User: The target is a VOC domain-containing protein, or possibly one domain of it: MSNPACLISAVTYRDPKAALAWLEAAFGFELVFLIEGEDASVAHAEMSHGASRVMIGGEWSPAHASPASIGGKTTQTIHIYIEGDVDAHCQTAAAAGAEIVEPPATQFYGARTYRCRDLEGHLWTVSADVETVSVEEMEKRSGLKITVAKG
The starting design is an 83-residue minibinder: SLTVAPPKTEEEKERMSIRFKAAFDDLLDRLEYARKQGDDKKAADIKRAGIGLLEKSLELGLMTEEEVDARMDALFAVYNANY

Here is the predicted structure of the unmutated complex.
Amino acid sequence: MSNPACLISAVTYRDPKAALAWLEAAFGFELVFLIEGEDASVAHAEMSHGASRVMIGGEWSPAHASPASIGGKTTQTIHIYIEGDVDAHCQTAAAAGAEIVEPPATQFYGARTYRCRDLEGHLWTVSADVETVSVEEMEKRSGLKITVAKG
Amino acid sequence: SLTVAPPKTEEEKERMSIRFKAAFDDLLDRLEYARKQGDDKKAADIKRAGIGLLEKSLELGLMTEEEVDARMDALFAVYNANY
């Protein structure tokens, strides 16, 4: 049967409380649980997207930095796989204030994708499959040589 | 404070138990850091958050009394350590 995903990212924000609200509005993530300190700061937070989870935290040590704190750089991009309409998802994210870096487009491998920055500069790629494309057809469309690893 | 929807099935309980244990470990790391920095107010705040998480864990059946007791001991050991 399926092997459940066991890798979870912790995404760092200068303002994790605002990030929780934004991620819900922009991407439809749902709060799983939130632990607040006395000053209403985020001590620990976790959101869901389908069966997946993401942890949302603040800059509580020098090793934890938002892109907003390091000149807009990030060391990762987070990919969101959805089963819905990517264009509608993009419209919702843009309405919530996302900076659309690459607008929705259908890729040679059959996924429709867009890419955005959230309000603190984290990079997100949102995709959904819209066409099943064989490796041979991918090579024809792209001009690339594609090697498939065996599982 | 702690915001959580109680789990409704045994499967949801098991998954949430794993997540609550991971959250406790996260709080413990943060507590140790705050203590090493001499940030007494933050350390006290994190300690209270940890206690609340463990109490809710017991209430919701996410941890046994033994698991909670061990974690409570660890929490106070870190909080009271000399730095």
How does it sit?

Reply: All structures and binding effects here are computed, not measured. The binder's first strand pairs with target Leu34 and Glu36. Its first helix lies across target Phe33 and His44, reaching the Trp60 loop, while its second meets target Ile35 and Glu38.

User: What does the binder replacement E65K do? Glu65, in the third helix, has no steady target contact.

Reply: The modelled interaction is essentially unchanged, so the starting design stays. Lys65 makes no lasting contact either, which probably explains why reversing the charge matters so little.

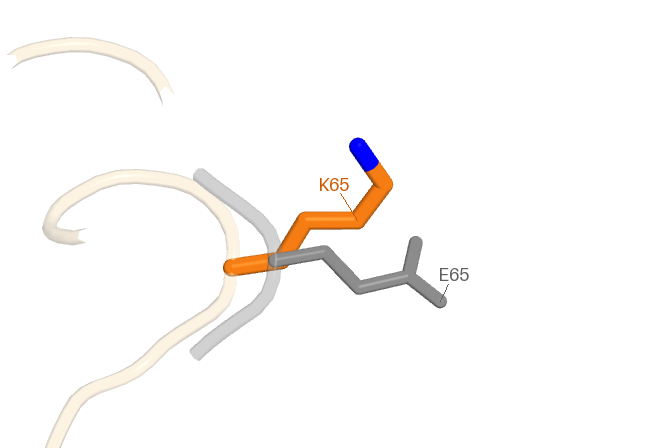
E65K, with no target residue near enough to draw; close-ups show old side chains in gray, new ones in orange and target residues in blue. Here and below, any dashes link polar atoms that lie close in one sampled model; the text goes by what most predictions agree on, which may be fewer bonds.

User: And D29Q with R48I? Asp29 grazes target Trp60, and Arg48 forms a salt bridge with target Glu38.

Reply: This mutant weakens the modelled interaction and is dropped. Gln29 still grazes Trp60, while Ile48 has no steady partner. Losing the bridge may contribute, but the two effects cannot be separated.

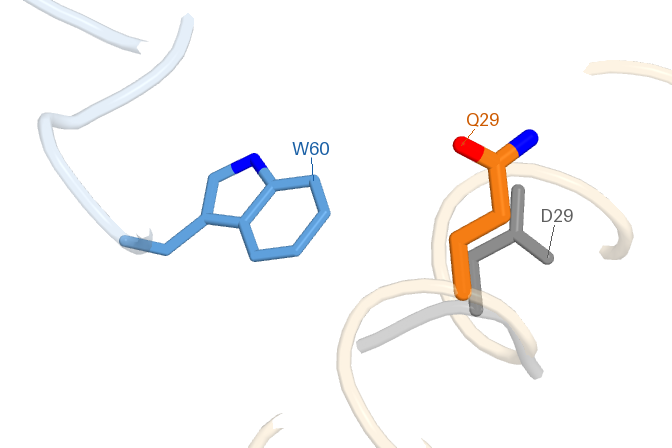
D29Q beside target Trp60.

User: Leu53, in the second helix, packs against target Ile35. What about L53I?

Reply: The modelled interaction gets much weaker. Ile53 still meets Ile35, and binder Lys42 even gains a salt bridge to target Asp39, so the contacts don't explain it. Isoleucine branches closer to the backbone, which may suit this helix less.

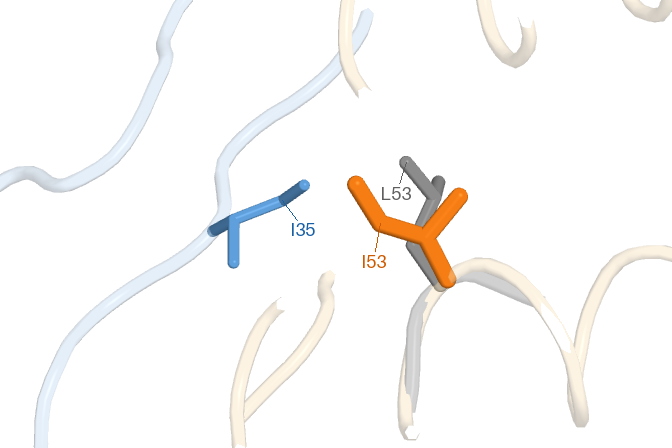
L53I beside target Ile35.

User: How about I46M with R48N? Ile46 has no steady target contact, and Arg48 has its bridge to Glu38.

Reply: The modelled interaction gets stronger, making this the best design so far. Met46 rests on target Ala43, while Asn48 only brushes Glu38. Methionine's longer reach may add useful packing, though neither replacement can take the credit alone. The bridge appears dispensable here.

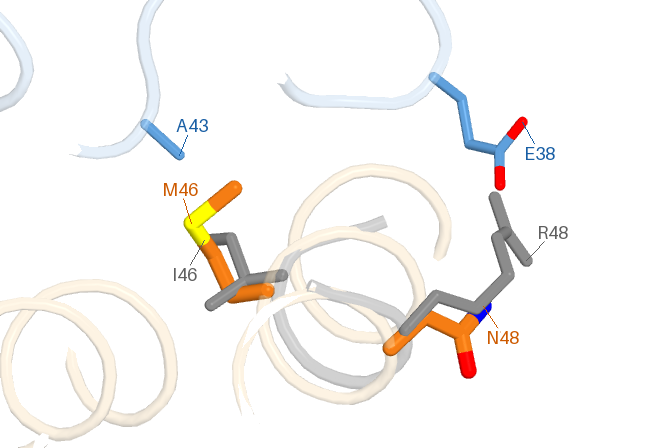
I46M and R48N with target Ala43 and Glu38.

User: Starting from that design, what does A23I do? Ala23, in the first helix, lies against target Phe33 and His44.

Reply: It greatly weakens the modelled interaction. Ile23 touches the same residues, but binder Arg19 loses its packing on target Phe33 and Glu46. The extra bulk probably disturbs a close fit.

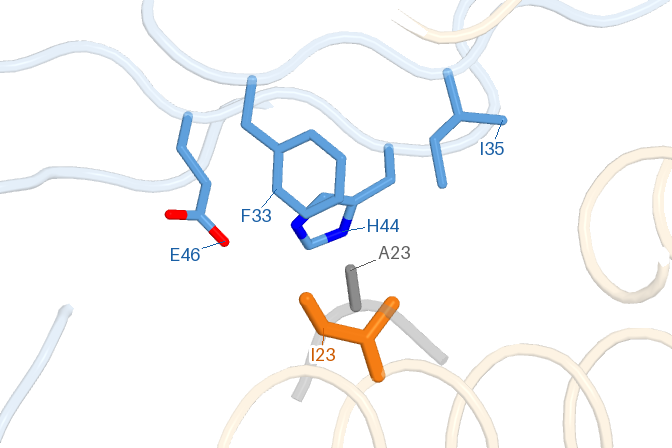
A23I among target Phe33, Ile35, His44 and Glu46.

User: Consider V4L with Y33T. Val4 touches target Phe33, and binder Tyr33 covers target Trp60, Ser61 and Pro62.

Reply: The modelled interaction becomes far weaker. Leu4 keeps Phe33, but Thr33 reaches only Trp60. Reduced coverage of that loop is a plausible cause, although Leu4 may share the blame.

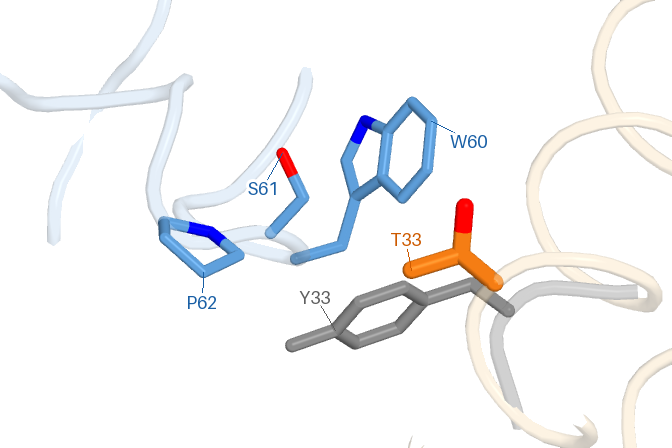
Y33T beside target Trp60, Ser61 and Pro62.

User: What about L2V with R19H? Leu2 contacts target Ile35. Arg19 packs against target Ile8, Phe33 and Glu46, forming a salt bridge with the last.

Reply: This mutant has a much weaker modelled interaction. Val2 retains Ile35. His19 keeps Ile8, hydrogen-bonds to Glu46 and meets target Arg53, but leaves Phe33. The ring may fit poorly, or the shorter valine may pack less well.

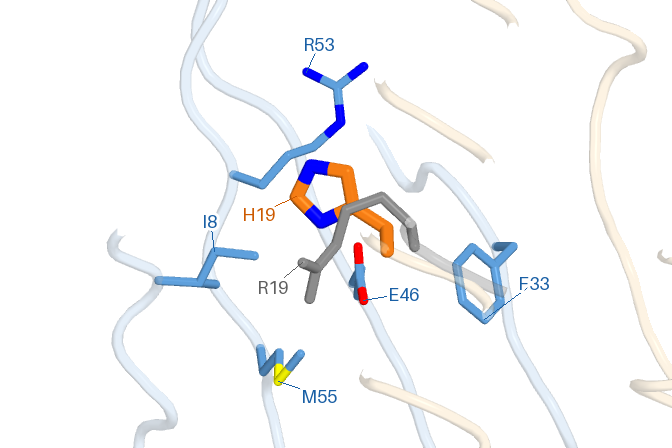
R19H among target Ile8, Phe33, Glu46 and Arg53.

User: And R19M with A23S, changing both the arginine at target Glu46 and the alanine against Phe33 and His44?

Reply: The modelled interaction weakens sharply. Met19 touches target Glu46 and Arg53, while Ser23 keeps alanine's contacts and adds hydrogen bonds to His44 and Glu46. Those bonds may not repay the cost of burying a hydroxyl, but Met19 could also be responsible.

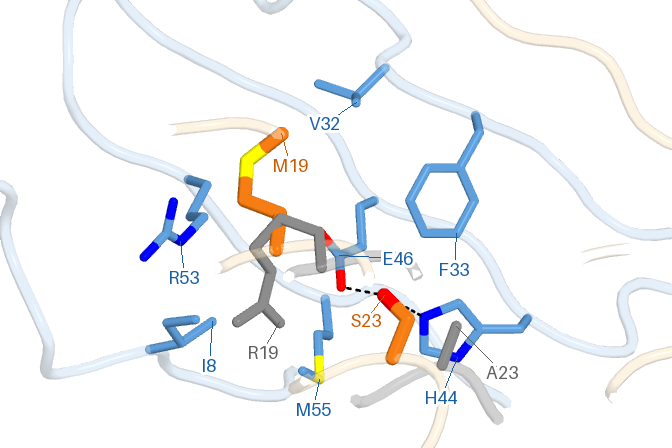
R19M and A23S near target Phe33, His44, Glu46 and Arg53.

User: What does Y33M do alone, where tyrosine spans target Trp60 through Pro62?

Reply: The modelled interaction gets weaker. Met33 touches all three loop residues, though binder Arg19 slips off target Ile8 and Phe33. A flexible chain probably matches tryptophan and proline less well than a flat aromatic ring.

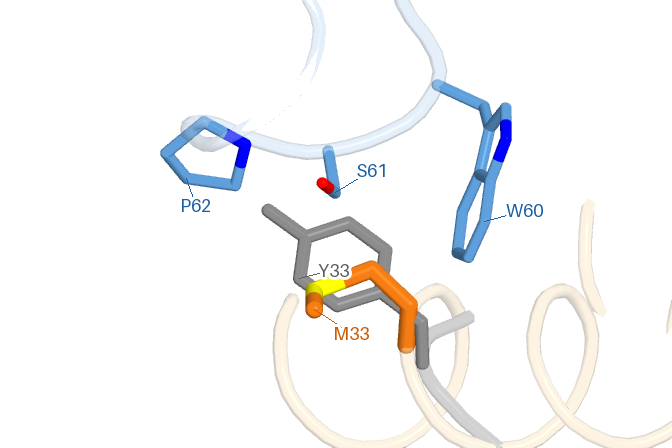
Y33M beside target Trp60, Ser61 and Pro62.

User: Binder Phe20 packs against target Phe33. How does F20R fare?

Reply: The result is a far weaker modelled interaction. Arg20 keeps Phe33 and gains a salt bridge to target Glu46, but binder Arg19 and Ala23 both lose Phe33. The bridge seemingly cannot make up for disrupted nonpolar packing.

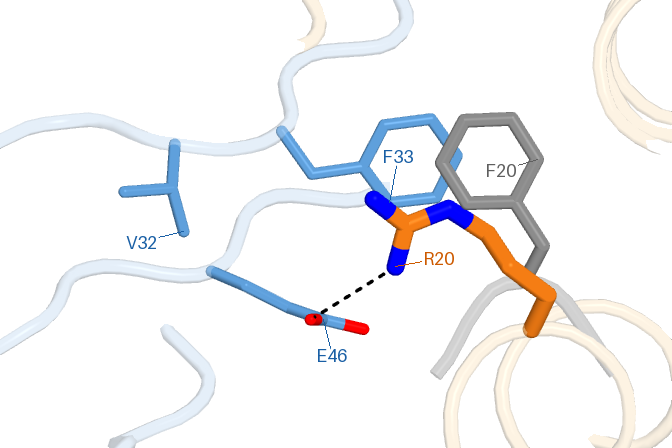
F20R near target Val32, Phe33 and Glu46.

User: What about A23Q, at the alanine facing target Phe33 and His44?

Reply: The modelled interaction is much weaker, and the binder's placement is too uncertain to assign contacts. Together with the isoleucine result, this suggests little room for anything larger than alanine.

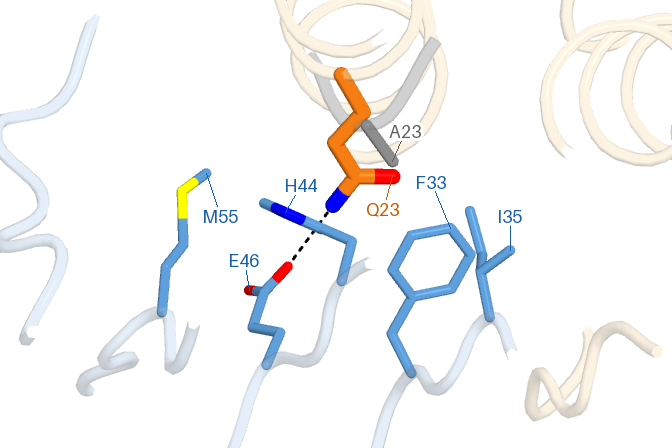
A23Q with target Phe33, His44 and Glu46.

User: Take R30K with Y33K. Arg30 hydrogen-bonds to the backbone of target Val42 and Ala43 and leans on Trp60, while Tyr33 covers the Trp60 loop.

Reply: Together they make the modelled interaction far weaker. Lys30 loses the Val42 bond, and Lys33 loses Pro62. Removing the aromatic ring may be part of the cost, but neither lysine is tested alone.

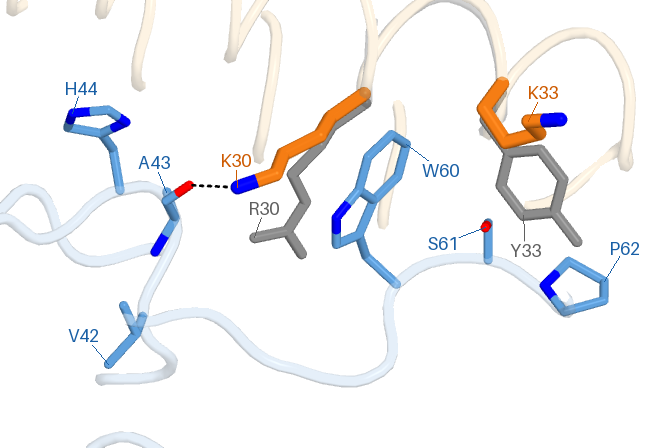
R30K and Y33K near target Val42, Ala43, Trp60 and Pro62.

User: And R30Q alone, at the arginine touching target Val42, Ala43 and Trp60?

Reply: The modelled interaction strengthens, and this becomes the best design so far. Gln30 keeps the Ala43 backbone bond and the Trp60 contact, giving up Val42, while binder Leu27 gains target Ile35. A shorter, neutral side chain may let the helix settle better.

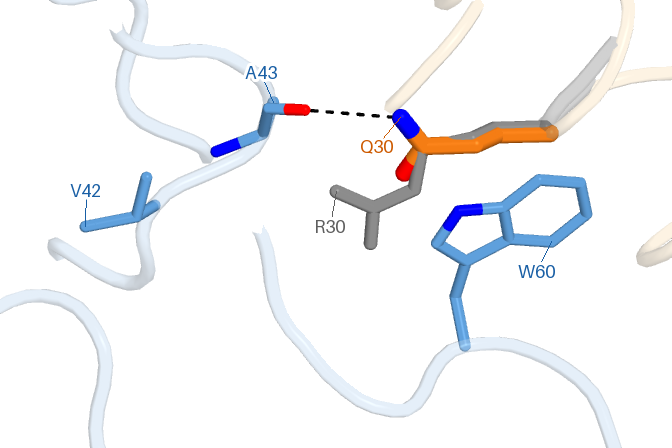
R30Q near target Val42, Ala43 and Trp60.

User: What does R19G do to that design? Arg19 still touches target Ile8 and Phe33 and pairs with Glu46.

Reply: The modelled interaction gets stronger, so Gly19 joins the best design so far. It makes only faint contact with Phe33 and Glu46. Binder Arg15 now packs against target Ala51 and Arg53, while binder Ala5 and Met16 lose contacts around target Val32. The contacts give no clear explanation. Removing the side chain may relieve crowding, which histidine and methionine would not do.

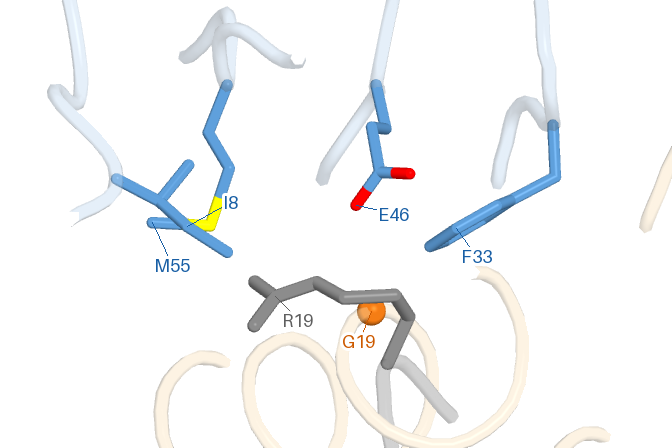
R19G near target Ile8, Phe33 and Glu46.

User: With Gly19 present, what about Q30R? Gln30 bonds to target Ala43 and touches Trp60.

Reply: The modelled interaction gets weaker, so Gln30 stays. Arg30 keeps both contacts and restores the Val42 backbone bond, which apparently does not offset its size or charge.

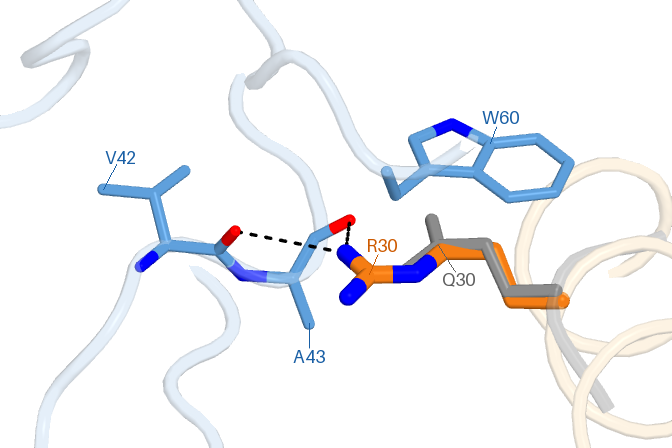
Q30R near target Val42, Ala43 and Trp60.

User: How about R15Y with Y33W? Arg15 touches target Ala51 and the like-charged Arg53, and Tyr33 lies along target Trp60, Ser61 and Pro62.

Reply: The modelled interaction holds about level, and neither replacement is kept. Tyr15 moves to target Pro4. Trp33 covers the same loop and adds a hydrogen bond to Trp60's backbone. Another aromatic seems tolerated there, though the two effects could cancel.

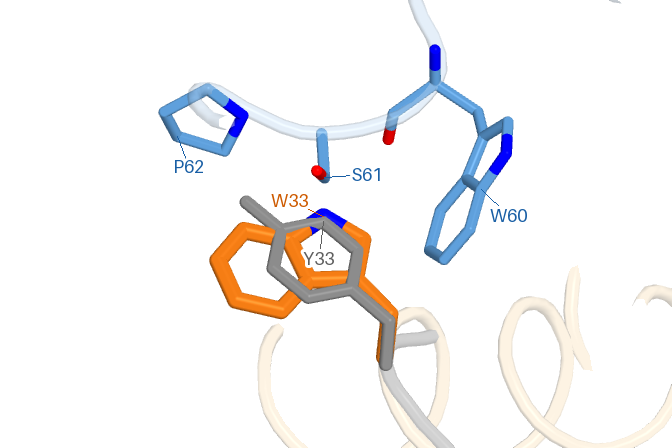
Y33W beside target Trp60, Ser61 and Pro62.

User: Which design is best overall?

Reply: The one carrying R19G, R30Q, I46M and R48N. Its modelled interaction is far stronger than the starting design's, and its interface is predicted with confidence.

Its sequence is: SLTVAPPKTEEEKERMSIGFKAAFDDLLDQLEYARKQGDDKKAADMKNAGIGLLEKSLELGLMTEEEVDARMDALFAVYNANY

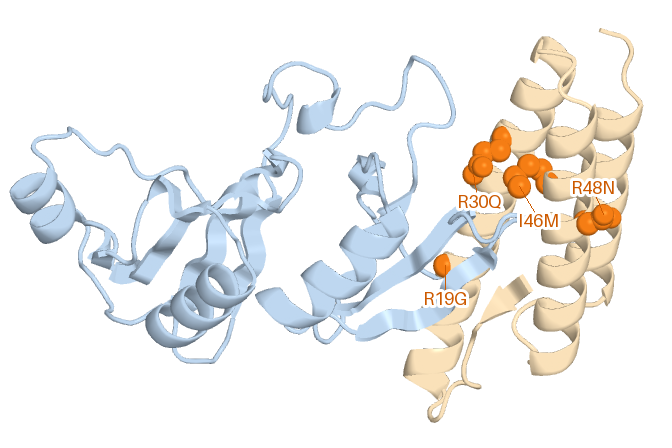
The final complex, with the target in pale blue, the binder in pale orange and side chains that differ from the start as orange spheres.

User: What does this target want from a binder?

Reply: The predictions favor a strand paired with target Leu34 and Glu36, beside close nonpolar packing: binder Phe20 on target Phe33, a small Ala23 against Phe33 and His44, and Leu53 on Ile35. Binder Asp26 hydrogen-bonds to target His44, though it is never varied.

They also favor an aromatic at binder position 33 over the target's Trp60 loop, glutamine at 30 bonding to the Ala43 backbone, glycine at 19, and Met46 with Asn48 as a pair. They argue against enlarging Ala23, swapping Leu53 for isoleucine, removing the ring at 33, or trading Phe20 for a salt bridge. Extra polar bonds seem to matter less here than a close fit.